Designing a minibinder for a DinB superfamily protein

How can a small protein cover a surface that is oily in one place and charged right beside it? The target, a DinB superfamily protein from Planctomycetaceae, poses this problem with nonpolar side chains on a helix and a loop, bordered by arginines, histidines and acids. A binder must shield the nonpolar groups from water without stranding the polar ones.

Target sequence: MTIQSKRDCLRHFLATLAYRGTNVLQDLPAELSTHRPAEVVRSPVEILNHVNGVLTYAVSFFEPLESTRPELADWETEVDRFFQVLTRLDLLLADDVPLNEVSEEQLLQGPLADAMLHLGQIGIFRRMGGSPVAAENYVLADIQIGKLRRPS

Starting binder, 87 residues: GPAEMILYQFYTLFFDPDNLDYDVNDPKIRKTLESLHELAFDLYDAAKAGKSEEELKKIVEEYAKKYGYNESLKEFLKNGVESAMNQ

Predicted complex (target, then binder):
């Protein structure tokens, strides 16, 4: 398997993150976004901030960054960050920027898989918070490389 | 099924190993986590035994009274039961 072939798969996975992220983020009720039902449960905005930190860590595999986690912001800012960092990762993959001391597989198995797990966590939060995401057969979803825009 | 969804909800939200916002050595935190772990398995067992959504919500009420869950947590847990039972 070629490096370009692996990068096409990764770019498709970024589009998958954007698509599934849209489904869990777009209509999340504002009052739910900051809600902690117990001290041991992060709110959706805190979970999304963690996702954005994990994806920023993935950017550091391509270019030097200060080891600084993004400060927690409001929901709308964290949602914007999510789509911005996915777009940055997609550009780095599309422009064949080399990975620094990690493989395409490690990018996938580490930060990208972790991001997907936490999007699922927000989905479960929505179910328990009374605002569930509608079921969808994602095999049939219109997911395309480079389609990462936040819907308006 | 419903029983497995209940465990999935609990482990996904309440037993998140990446959440470092609290001190696991705090006795109040430990008591809360232990009670939620007990609750998860009591709900699992009840769902496997074919108990109704109302019976599972009653188990949540009993835990809330015993361990002092606030109204917000109690309602969150009851919604989770409803969601798992009505997939």

Nothing here is measured in a lab: the structures and the outcomes are all computed predictions. Each candidate carries one or two substitutions in the binder and is compared with the template, the best design up to that point.

1. What happens when leucine 20, in a binder loop, changes to glutamine? The modelled interface improves, and this candidate becomes the template. Neither side chain has a steady contact with the target, though the binder's Tyr22 now packs against target Glu39, and its Ser83 against Arg127. A polar residue may suit this loop better, but any effect appears indirect.

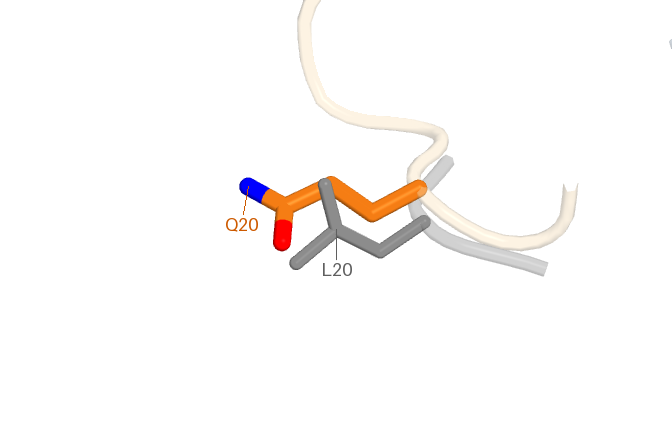
Leucine 20 to glutamine, with no target residue close enough to draw; close-ups show the old side chain in gray, the new in orange and target residues in blue. Here and below, any dashes link polar atoms that lie close in one sampled model; some don't hold up in repeat predictions, and the text doesn't count them.

2. How does isoleucine 29 to glycine, in the binder's second helix, fare? It is predicted to weaken binding and is dropped. Ile29 rests against the target's Glu39 and Val40, whereas glycine only grazes Val40. Binder Asn19 also trades its hydrogen bond to Val40 for one to the Arg42 backbone. Removing the side chain probably uncovers a nonpolar contact, and glycine may loosen the helix too.

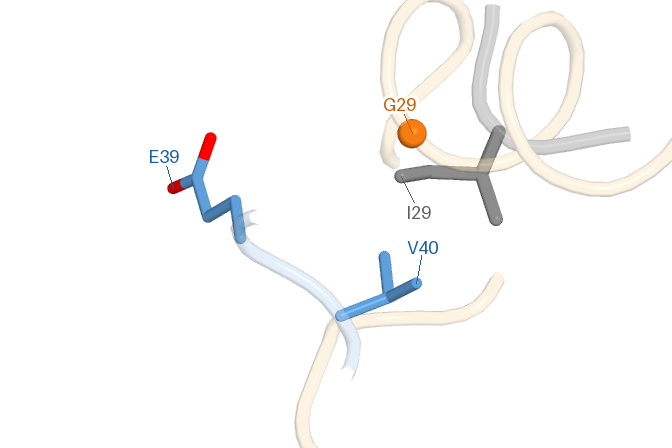
Isoleucine 29 to glycine, beside target Glu39 and Val40.

3. What does phenylalanine 76 to valine do in the fourth helix? The modelled interface deteriorates sharply, so the template stays. The ring lies against the target's Pro37, Phe125, Met128 and Gly129, bridging loop and helix, while valine reaches only Pro37 and Met128. Binder Asn79 gains contact with Met128, but that does not make up the loss. Valine seems too small for this space.

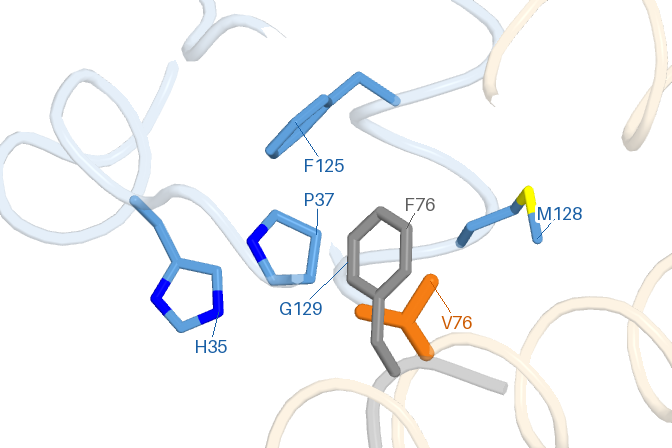
Phenylalanine 76 to valine, with target His35, Pro37, Phe125, Met128 and Gly129.

4. What comes of leucine 13 to methionine, in the first helix? This is a better predicted binder and becomes the template. Methionine keeps leucine's contacts with the target's Ile124, Phe125 and Met128, and adds Gln121. Binder Asn79 now packs on Met128 and hydrogen-bonds to its backbone, while Ser72 loses a hydrogen bond to target His35. The longer, more flexible chain plausibly fits the patch better while remaining nonpolar.

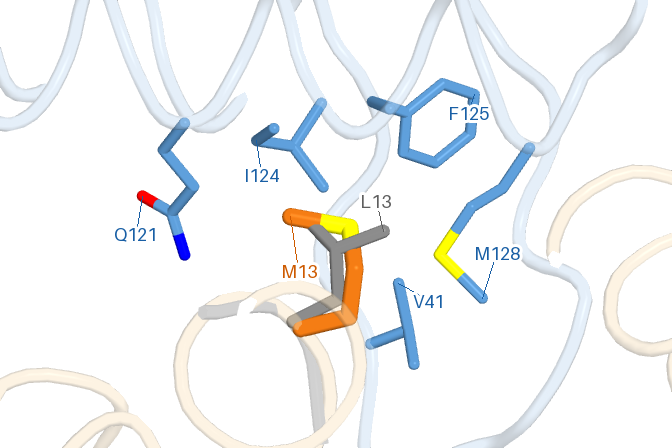
Leucine 13 to methionine, among target Val41, Gln121, Ile124, Phe125 and Met128.

5. What is the effect of phenylalanine 76 to tyrosine? It is predicted to be very harmful and is not kept. Tyrosine retains the ring's contacts and also reaches target His35, but the binder's Met13 loses Gln121, its Gln9 loses Met128 and its Gln87 loses a hydrogen bond to Arg127. The hydroxyl may be awkward to bury, or may nudge the binder aside. Alongside valine, this suggests that the site selects for both size and nonpolar character.

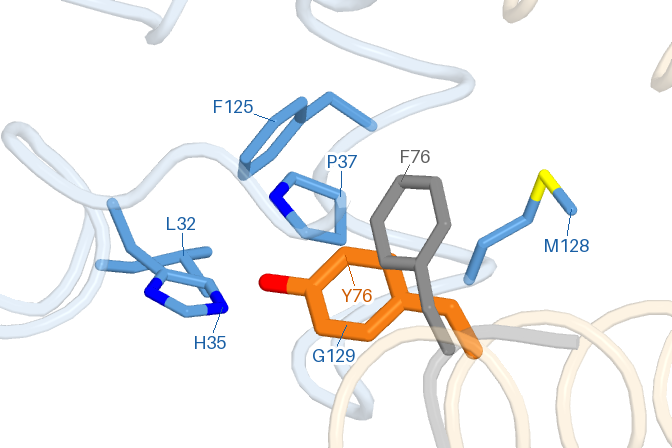
Phenylalanine 76 to tyrosine, with target Leu32, His35, Pro37, Phe125, Met128 and Gly129.

6. How do glutamine 9 to leucine, in the first helix, and aspartate 18 to threonine, in the following loop, fare together? Predicted binding is about the same, and neither is kept. Leucine covers the target's Ile124 and Met128 just as glutamine does. Threonine keeps the hydrogen bond to target His118, adds one to Arg42 and removes a negative charge near Asp114. These look like gains, yet the pair brings no net benefit.

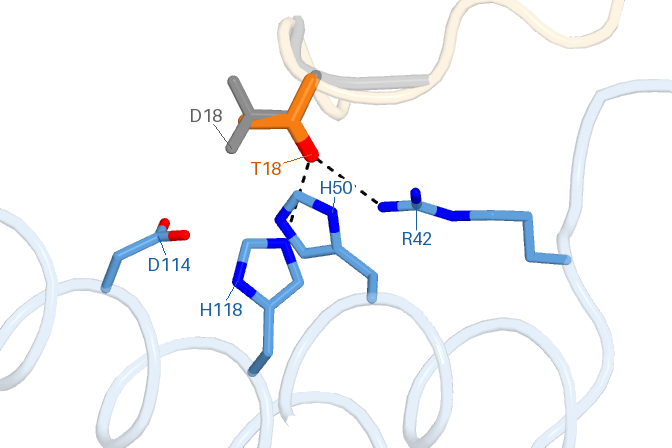
Aspartate 18 to threonine, near target Arg42, His50, Asp114 and His118.

7. What about serine 72 to aspartate, in the fourth helix? It is predicted to be harmless but no help, so serine stays. Serine just brushes the target's His35 and Pro37, while aspartate packs against His35. This position probably lies at the rim, where water can still reach a charge.

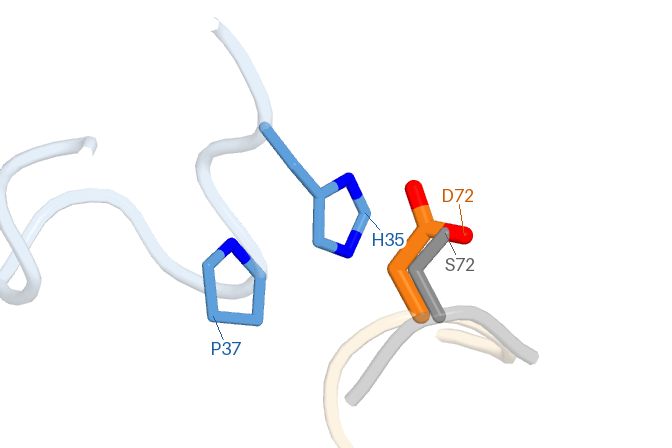
Serine 72 to aspartate, beside target His35 and Pro37.

8. What follows from lysine 48 to glutamate, in the second helix? The modelled interface is essentially unchanged, and the template stands. Neither residue makes lasting contact with the target, which is probably why the charge reversal is tolerated.

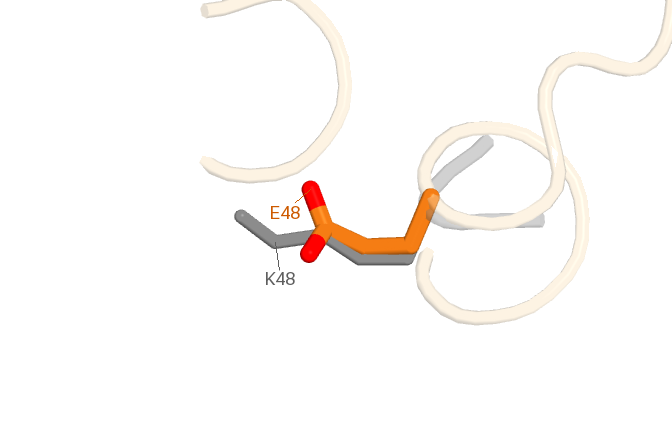
Lysine 48 to glutamate, with no target residue close enough to draw.

9. What results from pairing threonine 12 to aspartate, in the first helix, with tyrosine 22 to phenylalanine, in the loop? The candidate is an equally good predicted binder and is set aside. Asp12 preserves the packing on the target's Gln121 and Ile124 and the backbone hydrogen bond to Gln121, which needs no particular side chain. Phe22 stays on target Val40 and adds Glu39, suggesting that the hydroxyl is dispensable. Binder Asp21 loses its salt bridge to Arg36 without an evident net cost.

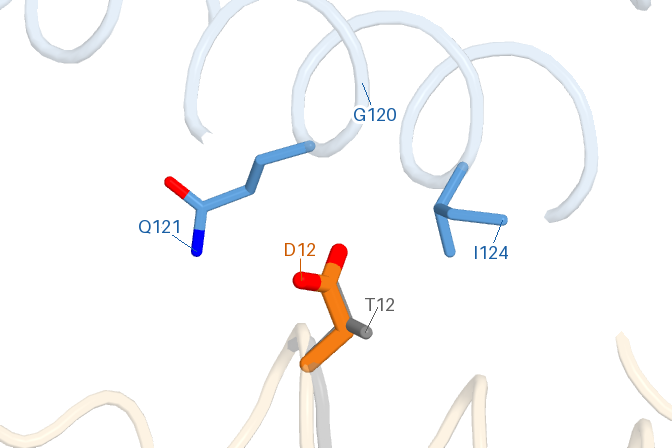
Threonine 12 to aspartate, near target Gly120, Gln121 and Ile124.

10. How does the binder respond to tyrosine 11 to aspartate, in the first helix, with histidine 37 to aspartate, in the second? The pair is predicted to strengthen binding, and both enter the template. Neither position touches the target steadily, before or after, and binder Gln87 loses its hydrogen bond to Arg127. The contacts do not explain the gain, and neither substitution can be credited alone.

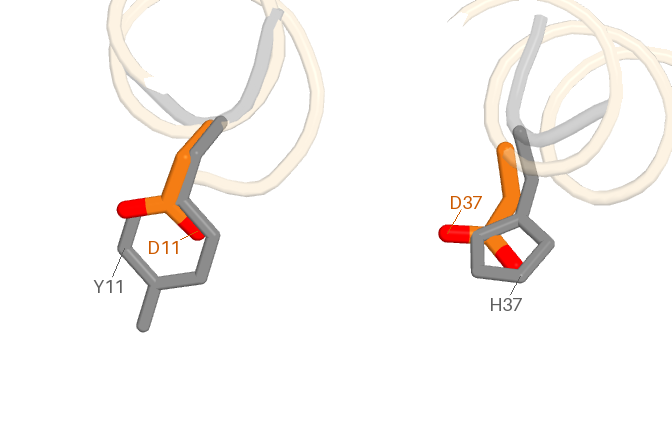
Tyrosine 11 to aspartate and histidine 37 to aspartate, with no target residue close enough to draw.

11. What does aspartate 21 to histidine do in the loop? It gives a poorer predicted binder and is discarded. Aspartate forms a salt bridge with the target's Arg36 and packs on Arg42, though it also sits near the like charge of Glu46. Histidine keeps only the Arg42 contact. An acid seems to suit these arginines, although candidate 9 loses the same bridge without harm, so histidine's bulk may also matter.

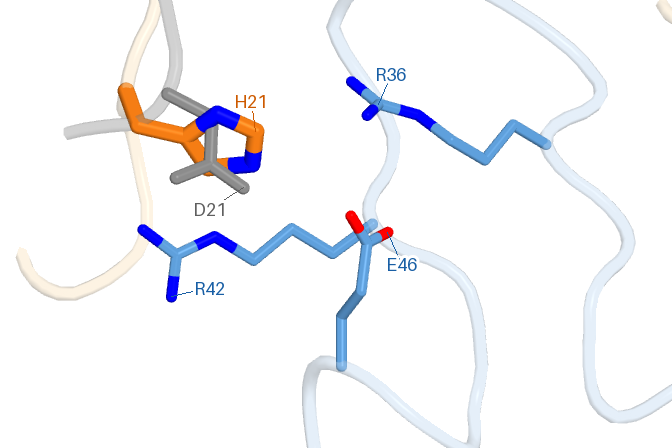
Aspartate 21 to histidine, with target Arg36, Arg42 and Glu46.

12. What happens with phenylalanine 14 to tyrosine, in the first helix, plus phenylalanine 76 to valine? The modelled interface deteriorates severely, and both are dropped. In the template, Phe14 covers the target's Val41 and Met128, and Phe76 spans Pro37, Phe125, Met128 and Gly129. The candidate cannot be placed reliably on the target, so its contacts are unknown. Valine 76 is already damaging alone, leaving the share of tyrosine 14 unclear.

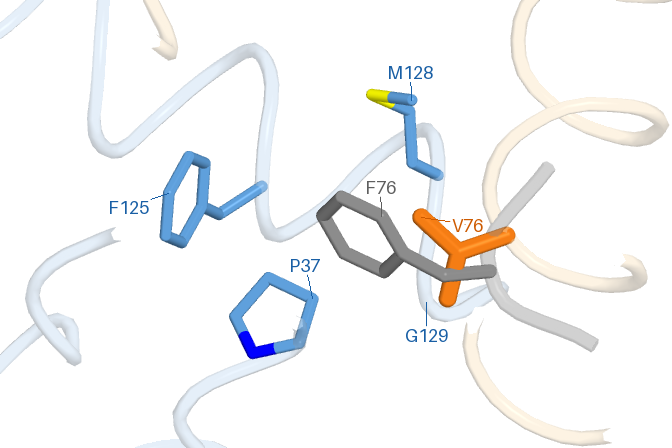
Phenylalanine 76 to valine, with target Pro37, Phe125, Met128 and Gly129.

13. How does methionine 13 to leucine fare alongside serine 72 to lysine? Together they are predicted to weaken binding, and the template is retained. Leucine gives up target Gln121, and binder Asn79 lets go of Met128, undoing the gains of candidate 4. Lysine packs on target His35, which serine only skims. That earlier comparison points toward position 13, though lysine may contribute.

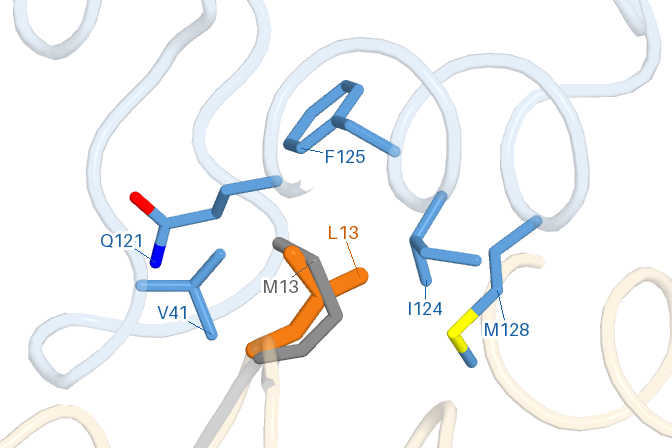
Methionine 13 to leucine, among target Val41, Gln121, Ile124, Phe125 and Met128.

14. What comes of phenylalanine 14 to tyrosine with serine 83 to leucine, in the fourth helix? This is a much poorer predicted binder and is not carried forward. Tyr14 still packs on the target's Val41 and Met128. Ser83 hydrogen-bonds to target Arg127 through both backbone and side chain, whereas leucine makes only glancing contact with Arg127 and Pro132. The lost bonds are a plausible cause, but so is a new hydroxyl beside nonpolar residues.

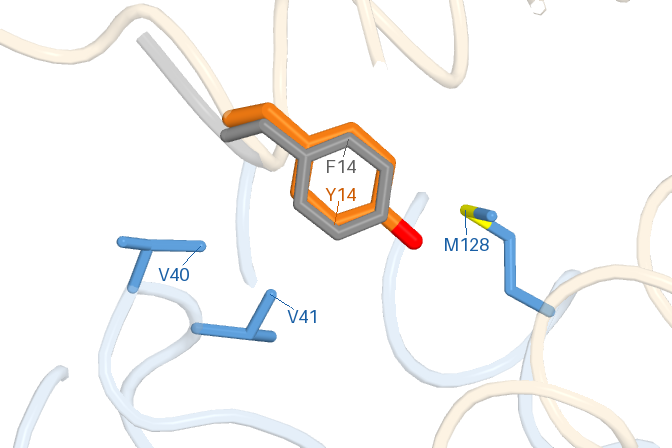
Phenylalanine 14 to tyrosine, beside target Val40, Val41 and Met128.

15. What is the effect of asparagine 19 to aspartate, in the loop? Predicted binding hardly moves, so asparagine remains. Asn19 packs on the target's Arg42 and hydrogen-bonds to the Val40 backbone. Aspartate exchanges that bond for a salt bridge to Arg42 and hydrogen bonds to His50 and His118. The cost of pulling a charge out of water may cancel these new interactions.

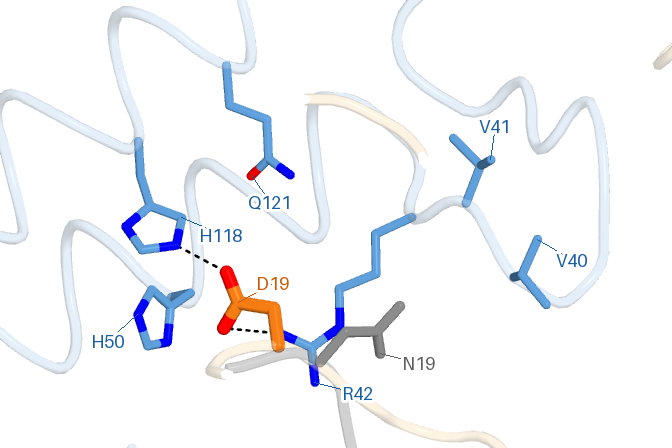
Asparagine 19 to aspartate, with target Val40, Val41, Arg42, His50, His118 and Gln121.

16. What do glutamine 9 to alanine and methionine 13 to lysine do together? They are predicted to be highly harmful, and neither is adopted. Both original residues pack on the target's Ile124 and Met128, with Met13 also reaching Gln121 and Phe125. No dependable bound arrangement emerges for the candidate. Lysine would put a charge on the oily patch and alanine would cover less of it, but their effects cannot be separated.

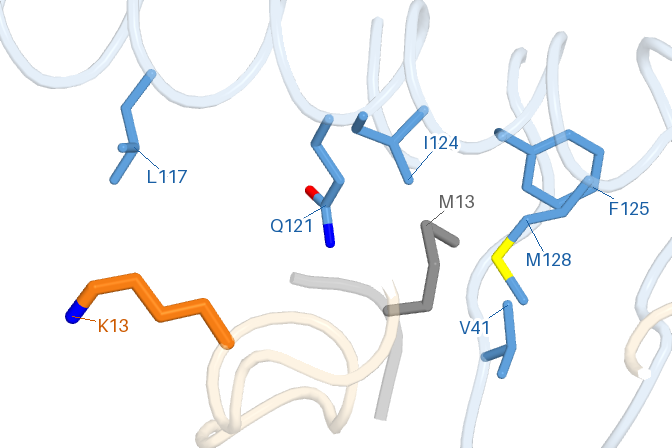
Methionine 13 to lysine, laid onto the template's pose, with target Val41, Leu117, Gln121, Ile124, Phe125 and Met128.

17. How about asparagine 70 to proline, in the loop before the fourth helix? The substitution is predicted to be neutral and is left out. Both residues make only light contact with target Pro37, and binder Ser72 gains a hydrogen bond to that residue's backbone. This peripheral loop appears to accept proline's rigidity without profiting from it.

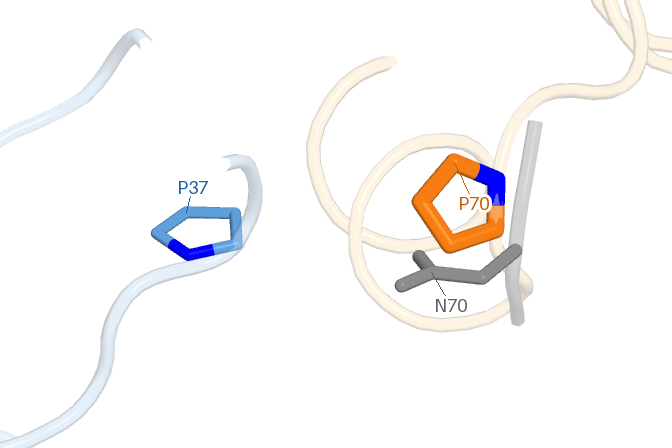
Asparagine 70 to proline, beside target Pro37.

18. What follows from leucine 73 to glutamate, in the fourth helix? It is predicted to weaken binding greatly and is dropped. Leu73 packs on the target's Ala38 and makes a backbone-to-backbone hydrogen bond with Pro37. Glutamate keeps only the Ala38 contact, and binder Asn79 loses its hold on Met128. A charge against this nonpolar stretch of loop, not far from target Glu39, may unseat the helix.

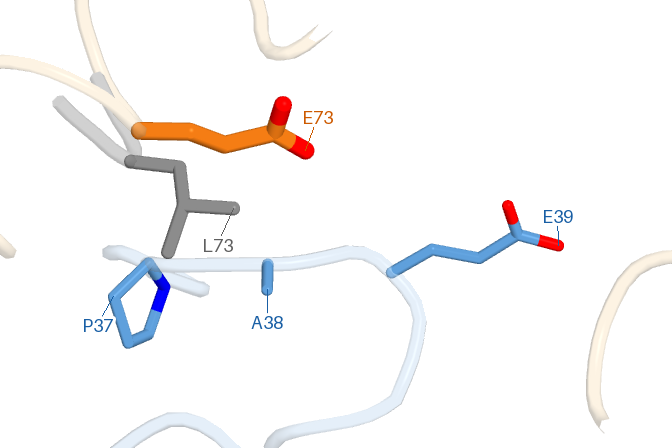
Leucine 73 to glutamate, near target Pro37, Ala38 and Glu39.

The best design overall is candidate 10, which combines leucine 20 to glutamine, leucine 13 to methionine, tyrosine 11 to aspartate and histidine 37 to aspartate. It is a far better predicted binder than the start, with a confidently modelled interface.

Final sequence: GPAEMILYQFDTMFFDPDNQDYDVNDPKIRKTLESLDELAFDLYDAAKAGKSEEELKKIVEEYAKKYGYNESLKEFLKNGVESAMNQ

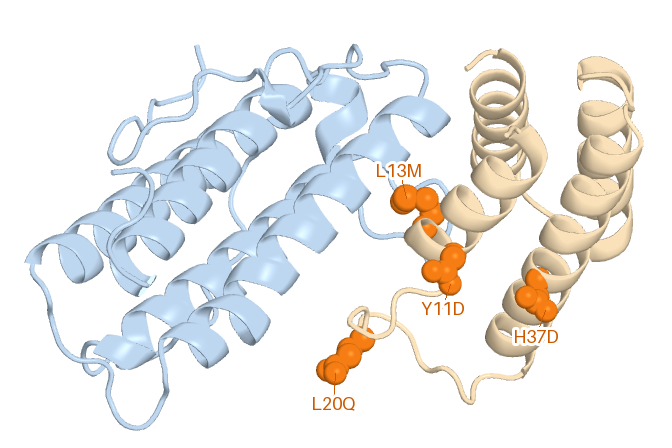
The final complex, with the target in pale blue, the binder in pale orange and the side chains that differ from the start as orange spheres.

What does this target want from a binder? The predictions favor a well-fitted nonpolar core over the target's Ile124, Phe125 and Met128, extending to the loop from Pro37 to Val41. On the binder, that means phenylalanine at 76, methionine in preference to leucine at 13, and nonpolar side chains such as leucine at 73 and isoleucine at 29. Phe14 belongs to this core too, though it is never changed alone.

Around the core, the predictions favor aspartate at binder position 21, facing target Arg36 and Arg42. The modelled hydrogen bonds from binder Asp16 to Gln121, Asn79 to Met128 and Ser83 to Arg127 are sensible to preserve, though their separate worth is untested. Away from the interface, glutamine at 20 and the aspartate pair at 11 and 37 are favored for reasons that remain unclear.

The predictions argue against shrinking positions 29 or 76, adding a hydroxyl to the ring at 76, and placing an acid at 73 or, less certainly, a lysine at 13. Extra polar contacts from positions 18 and 19 bring no predicted gain, so they should not be bought at the expense of the nonpolar fit.